The target was the VapC45 PIN like domain-containing protein.

Target sequence: MSSAQDLRLFLDRSSNSKRLAQALRDMGTDVVTIGERYGVKPAETVKDVRWLSEASSEGRICVGADSSILKNELEIAAVLESSARYLLYPNNNLSARQQIERFQGLLPEMLPLIDRPGPWAYKMTPDGLLEVPEAVLRKRLEDRKRRRE

Starting minibinder: SEAERLVEELAAVFVRLRDLVKAEVRRRSRDPEEREQDLRRVDLFAGIFIRSLKRQVRRRRADSPEIRRIFAELLAQFAANLLRILEAVRRR

Modelled complex:
């Protein structure tokens, strides 16, 4: 049976807060933020493919906001290519306290995902985890490619 | 109400498990700082799982067959998290 100690998390730029990271560590979760991984200034410019692939190879589930990581074709492609596993806040408007409360309230639904291989994404809604199916991600990628062309 | 009484009865099981594990942590843990951290973590998990239990049960009719499944699954997850804390205490 999986526990919070089996979660290994990577907090992307949209969730890169010390308060959130500490609250998750207080549960026993292994947490790395993008700022801790690369340094505060380099974290601002490290390419998505690099940090997504490194987090995935370390067995980490990424945490971020839907509006930030699935915004354009390069980000979506990087998630799919890296087989990234993502937990997404619905937007960038939640305070750190709200992010903590949302994550903690959904912990029981996250535990079954610890061993599920990527790529996948789930939105952290007030009512539960809502899957963003891989087919939807691939369609978003194709739609954005067509718009660019 | 019947539904609210059911929710409180189910939550009481989590509270009793919380208290049993806290007593075991106090008995076995030797380092005061690690002991306090472990006790806080037990309380944190109890809060998390009790809130989840209440949310999921309150969405349902009191006679829903899903309530037993939800309770059993949440209790198993809660127990697994607490056992990992006790395992860590034993290793120290």

Every structure and every change in binding described here came from computer prediction, and none was measured.

The first round combined R41T, F45Y and F49E, and the variant's predicted affinity came out far behind that of the starting design. All of these sites lay on the binder's second helix. Arg41 had hydrogen-bonded to the backbone of target Asp26, Phe45 had nestled against target Ala4, Met27 and Leu107, and Phe49 had rested on target Pro108. The variant could not be placed reliably on the target. A shorter side chain at 41, or a hydroxyl and a charge facing a nonpolar surface, could each have done harm, but their effects could not be separated. The edits were dropped.

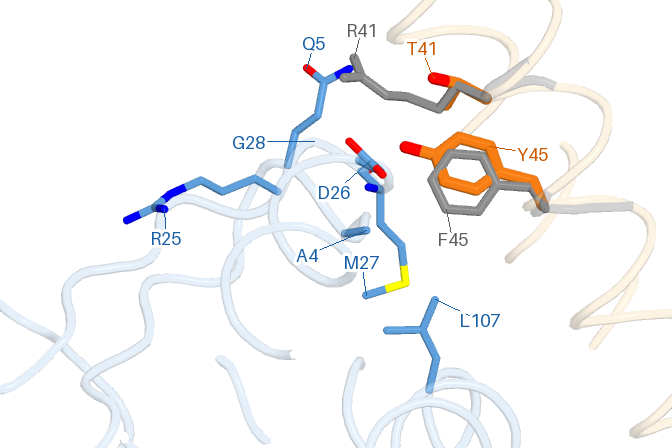
Overlay of F45Y and R41T near target Ala4, Asp26, Met27 and Leu107, with old side chains in gray, new ones in orange and target residues in blue. Only one of the repeated predictions is pictured each time, with dashes for its possible hydrogen bonds; a bond that most other predictions lack is treated as absent in the text.

With S52D and L74F swapped in, the design ended up a much weaker binder in the prediction. Binder Ser52, on the second helix, had only grazed target Pro108, while binder Leu74, on the third, had leaned against it. No convincing complex emerged. A carboxylate beside the proline ring, or a bulkier aromatic group, may have spoiled the fit, and neither edit was kept.

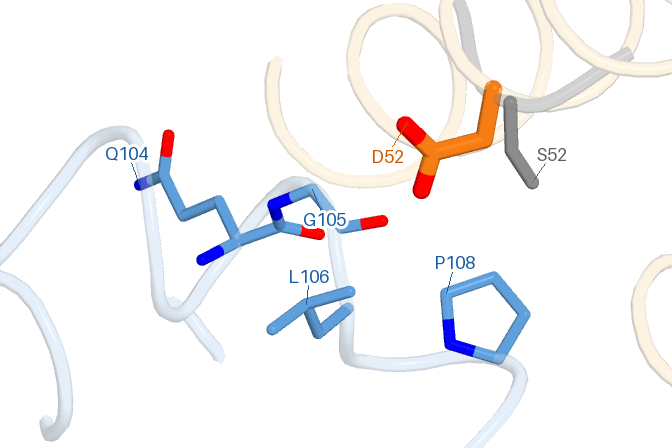
Overlay of S52D near target Gln104, Gly105 and Pro108.

Had R51L and Q77Y been adopted, the target was expected to be held far more weakly. Binder Arg51 had merely brushed target Gln104. Binder Gln77, on the third helix, had hydrogen-bonded to the backbone of target Pro108 and lain against that residue and Leu111. The variant's placement was uncertain. Tyrosine's large, rigid ring seemed a poor substitute for the flexible amide, although R51L may have contributed.

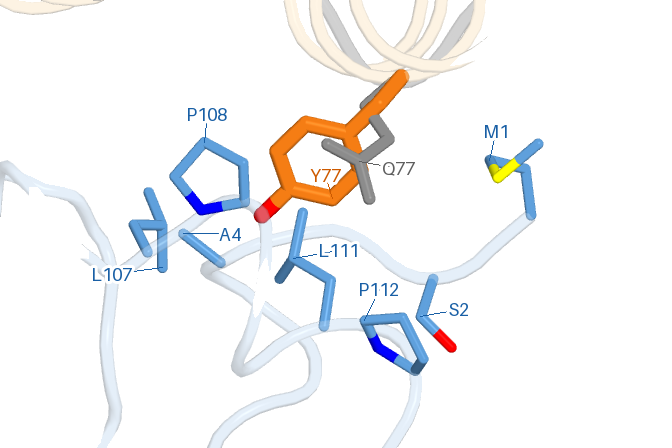
Overlay of Q77Y near target Met1, Pro108 and Leu111.

For L44M with R51Y, the model indicated severely impaired binding. Leu44, on the binder's second helix, had touched target Met27. The variant settled elsewhere, with its Met44 against target Ser53 and Ser82 and its Tyr51 against target Arg8 and Gly59. Since the whole binder had moved, these contacts said little about how either side chain would suit the original site. The starting design stayed in place.

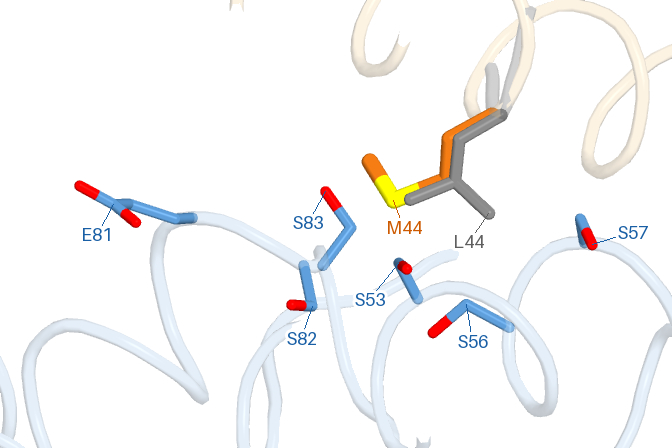
Overlay of L44M near target Ser53, Glu81 and Ser82.

For the variant carrying R55N and I85L, predicted affinity fell steeply. Arg55, on the binder's second helix, had formed a salt bridge with target Glu109, whereas binder Ile85 had only skimmed target Gln5. No dependable binding arrangement was found. Asparagine lacks both the reach and the charge of arginine, which made R55N the likelier cause, though it was not tested alone.

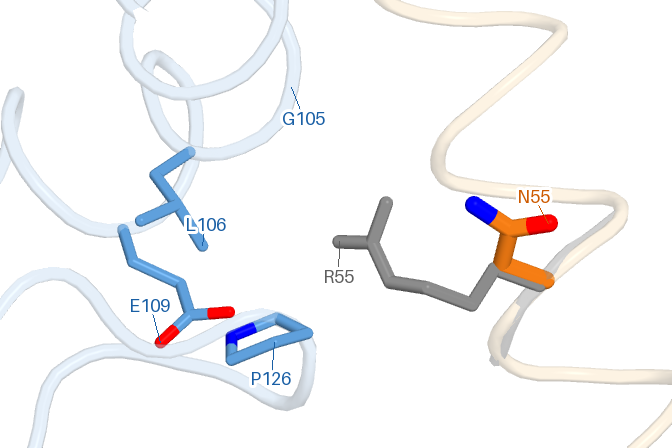
Overlay of R55N near target Gly105, Glu109 and Pro126.

The next round tried F45A by itself, and its computed affinity came out far behind the best design so far, still the starting sequence. The ring of binder Phe45 had covered the nonpolar patch made by target Ala4, Met27 and Leu107. With only a methyl group there, the binder no longer had a well-defined position on the target. This single edit suggested that filling the patch anchored the interface.

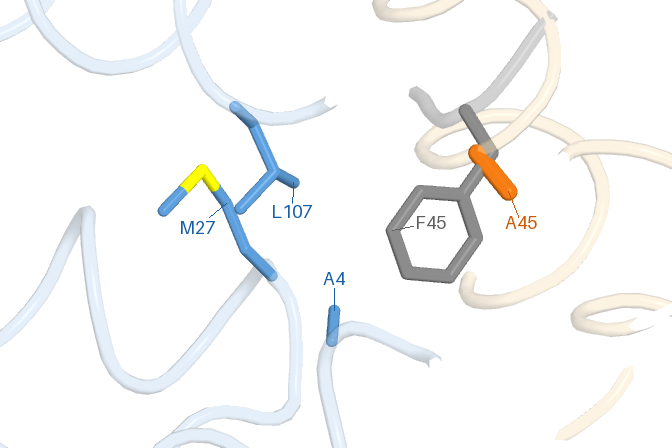
Close-up of F45A with target Ala4, Met27 and Leu107.

Swapping in S52T and R84K left a far weaker predicted binder. Binder Thr52 made fuller contact with target Pro108 than serine had. On the binder's third helix, Arg84 had hydrogen-bonded to target Ser3, lain along Gln5 and formed a salt bridge with Asp6, but Lys84 kept only the Gln5 contact. Preserving the positive charge had not preserved the polar interactions. Their loss may have explained the result, though the branched threonine could also have mattered. Both edits were discarded.

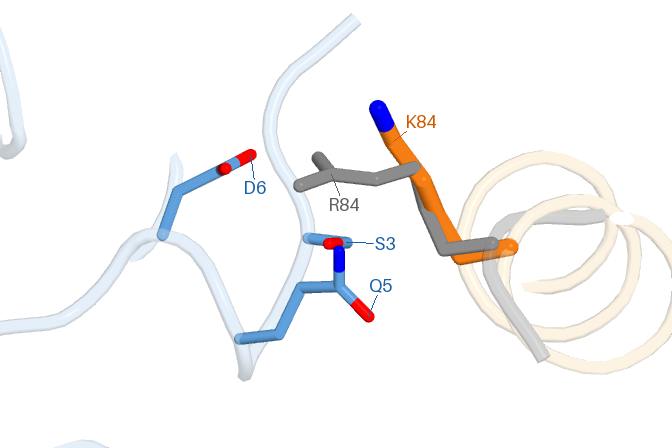
Close-up of R84K with target Ser3, Gln5 and Asp6.

With R41K and A80G, the modelled hold on the target became much weaker. Binder Arg41 had reached the backbone of target Asp26 and the side of Met27, and binder Ala80, on the third helix, had touched target Met1. The variant had no trustworthy placement. Lysine offers a different hydrogen-bonding geometry from arginine, while glycine removes a methyl group and tends to loosen a helix, so either could have been responsible.

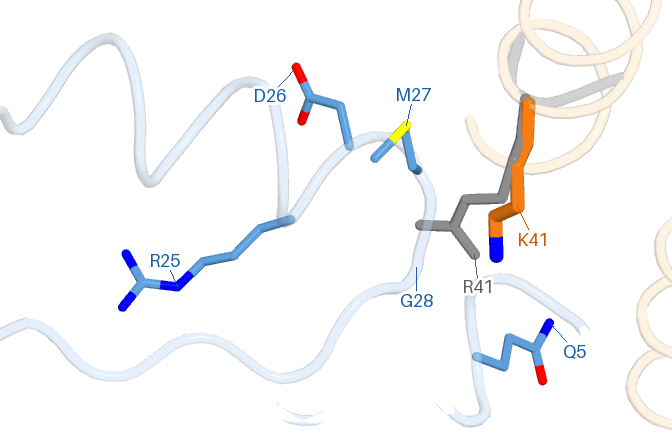
Overlay of R41K near target Arg25, Asp26 and Met27.

The model's verdict on A12R with E73V was improved binding to the target. Neither position 12, on the binder's first helix, nor position 73, on its third, touched the target consistently before or after, so the contacts did not explain the gain. The pair made the binder more positive and may have subtly affected its fold. Both edits were carried forward in the new best design so far.

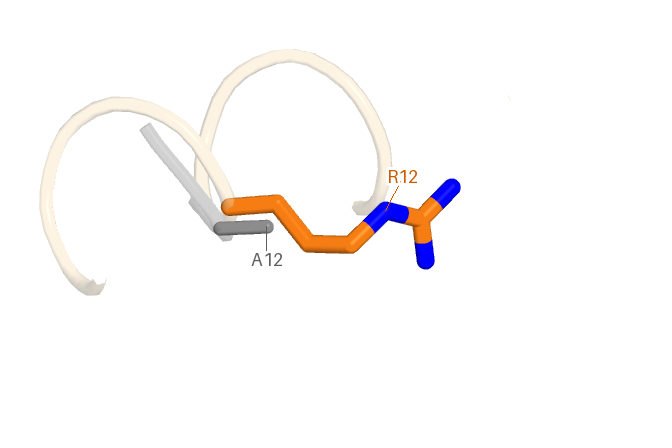
Close-up of A12R, with no target residue near enough to be drawn.

For R84D, made on that design, predicted affinity rose. Binder Asp84 gave up arginine's salt bridge with target Asp6 but retained a hydrogen bond to Ser3 and the contact with Gln5. Elsewhere, binder Ser52 closed in on target Pro108, and binder Arg41 gained a hydrogen bond to the backbone of target Met27, although it and binder Leu44 lost their snug contact with that residue.

The salt bridge was therefore dispensable. Arginine and aspartate both bonded to target Ser3 while the earlier lysine had not, suggesting that this bond mattered more than a positive charge. Aspartate may also have suited the start of the target helix at Ala4 and Gln5, since helix N-termini generally welcome negative charge. R84D was kept.

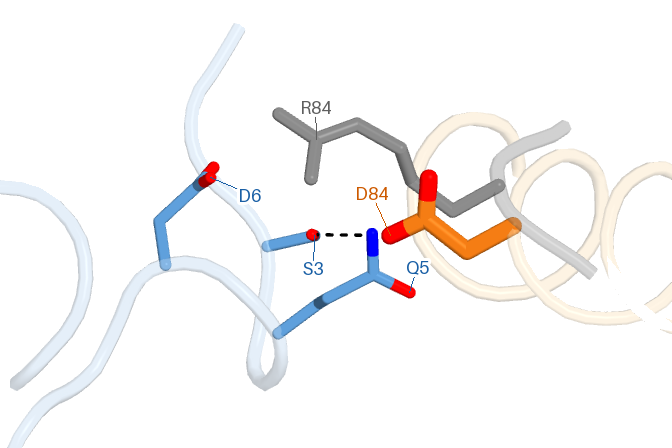
Close-up of R84D with target Ser3, Gln5 and Asp6.

The computed affinity of the F45I variant came out behind the best design so far. Binder Ile45 still reached target Met27 but lost Ala4 and Leu107. Binder Leu44 moved against target Asp26 and Met27, and binder Arg55 found the backbone of target Gly105. Meanwhile, binder Ser52 drew back from target Pro108, and binder Arg41 and Arg59 lost hydrogen bonds to the backbones of target Met27 and Asp127, respectively. Alongside the heavier loss with alanine, this implied that the patch needed a side chain broad enough to span it. Phe45 stayed.

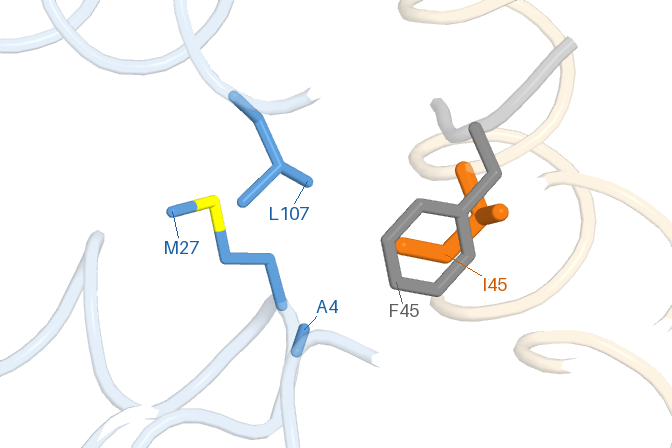
Close-up of F45I with target Ala4, Met27 and Leu107.

With R16E, V42I and A76G swapped in, the design ended up a stronger predicted binder. Position 16, on the binder's first helix, and position 42, on its second, had no lasting target contact in either form. On the third helix, Gly76 scarcely reached target Met1, against which alanine had rested. Farther away, binder Arg55 gained a hydrogen bond to the backbone of target Gly105 and binder Arg59 gained a salt bridge with target Glu109, while binder Ile48 lost target Leu107. A small change in seating may have favored these polar contacts, but no single edit could be credited. All were carried forward.

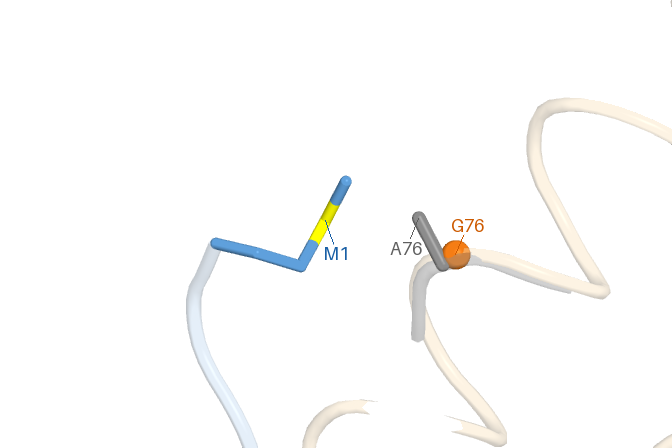
Close-up of A76G with target Met1.

Adopting Q37D, S52R and N81D would have left the target far more weakly held, according to the prediction. Binder Gln37 had been at the fringe of target Asp26, and binder Ser52 had sat against target Pro108. Asn81, on the binder's third helix, had touched target Ser3 and hydrogen-bonded to the backbone of Ala4. The variant could not be positioned with any certainty. Repulsion between binder Asp37 and target Asp26, crowding by arginine at 52 and a charge tucked in at 81 were all plausible causes.

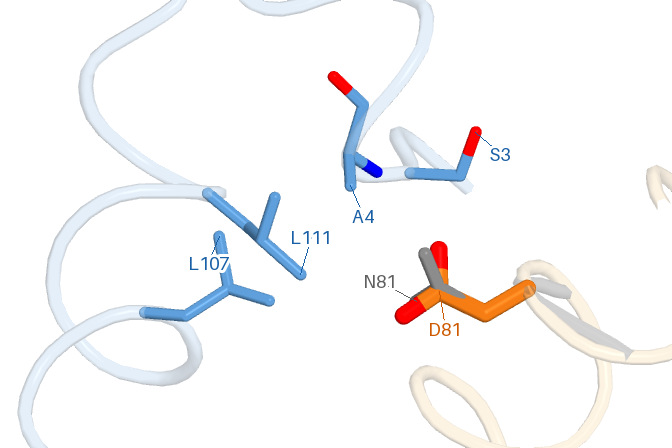
Overlay of N81D near target Ser3, Ala4 and Leu107.

For R59N with Q77Y, the model reported greatly impaired binding. Arg59, on the binder's second helix, had paired with target Glu109 and hydrogen-bonded to the backbone of Asp127, whereas Asn59 made no persistent contact. Binder Tyr77 kept target Leu111 but lost Met1 and Pro108, including the backbone hydrogen bond. The binder also shifted, separating its Arg41, Leu44 and Phe45 from their interactions with target Asp26, Gln104 and Ala4, respectively. Both variants containing Q77Y had now fared much worse, though each included another edit.

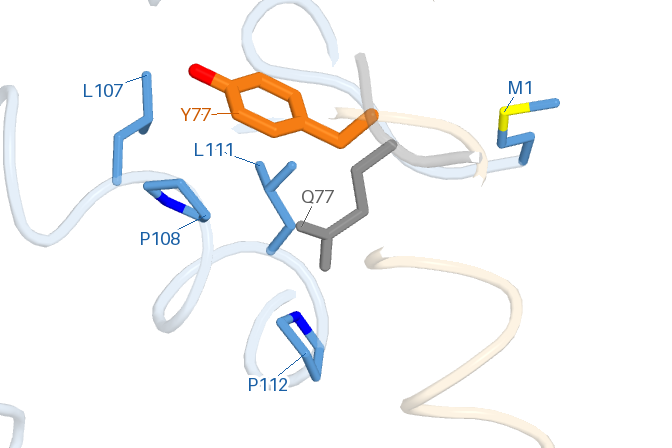
Close-up of Q77Y with target Met1, Pro108 and Leu111.

For the variant with I67V and N81I, predicted affinity fell. Position 67, on the binder's third helix, stayed clear of the target. Binder Ile81 fitted against target Ser3 and Ala4 but could not form asparagine's hydrogen bond to the Ala4 backbone. Other contacts were traded: binder Ile48 regained target Leu107, for example, while binder Leu44 lost target Gln104. Leaving a backbone group without its polar partner was a reasonable explanation, although I67V could not be excluded. The pair was set aside.

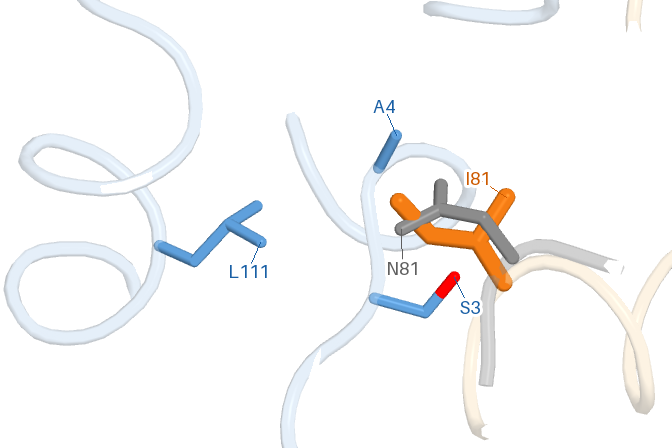
Close-up of N81I with target Ser3, Ala4 and Leu111.

Set against the best design so far, L44Y came out far behind in modelled affinity. Binder Leu44 had fitted against target Met27 and Gln104, and with tyrosine there the binder found no reliable placement. The longer, stiffer side chain and its hydroxyl probably could not be accommodated, so leucine was retained.

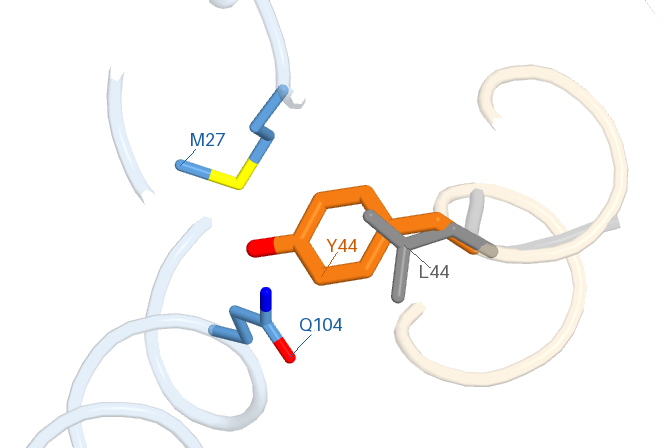
Overlay of L44Y near target Met27 and Gln104.

Swapping in Q77A gave a weaker predicted binder. Binder Gln77 had contacted target Met1, Pro108 and Leu111 and hydrogen-bonded to the Pro108 backbone. Ala77 only grazed Met1 and Leu111, and binder Leu74 also lost touch with target Pro108. With neither alanine nor tyrosine reproducing the hydrogen bond, glutamine seemed to offer a useful combination of reach and polarity. It was left in place.

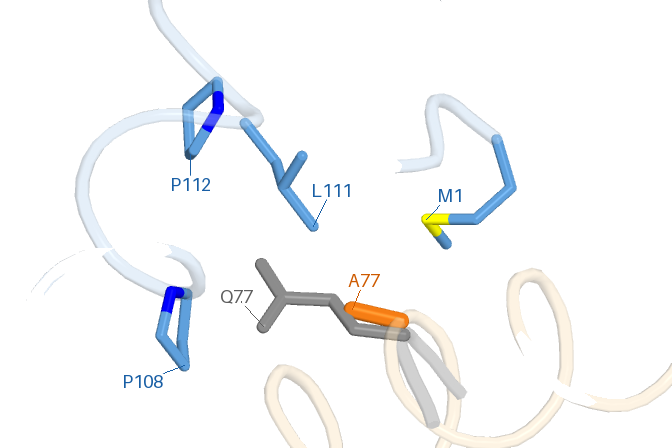
Close-up of Q77A with target Met1, Pro108 and Leu111.

The best design overall carried A12R, R16E, V42I, E73V, A76G and R84D. It was predicted to bind far better than the starting design, with a confidently modelled interface.

Final sequence: SEAERLVEELARVFVELRDLVKAEVRRRSRDPEEREQDLRRIDLFAGIFIRSLKRQVRRRRADSPEIRRIFAVLLGQFAANLLDILEAVRRR

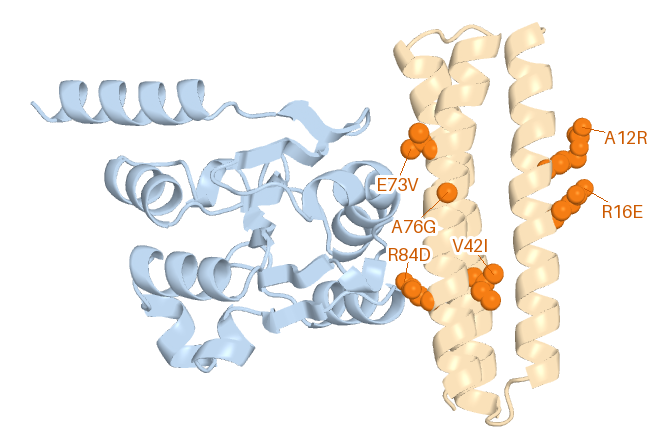
The whole final complex, with the target in pale blue, the binder in pale orange and side chains that differ from the start as orange spheres.

Against this target, the predictions favored a nonpolar center on the binder's second and third helices. Single edits supported a broad phenylalanine at binder position 45, spanning target Ala4, Met27 and Leu107, and leucine over tyrosine at 44, beside target Met27 and Gln104. Binder Ile48, Phe49, Ser52 and Leu74 surrounded target Pro108, and binder Ala80 met target Met1, though none was tested alone.

Around that center, the predictions favored well-placed polar groups. Single edits supported binder Gln77, bonding to the backbone of target Pro108, and binder Asp84, bonding to target Ser3. Combined edits pointed less firmly to binder Asn81 for the backbone of target Ala4, Arg41 for the backbone of target Asp26, and Arg55 and Arg59 for target Glu109 and the nearby Gly105 and Asp127 backbones. The changes to avoid, on these predictions, were shrinking Phe45, enlarging Leu44 to tyrosine and removing the amide at 77, and probably also shortening the contact arginines or putting charge against target Pro108.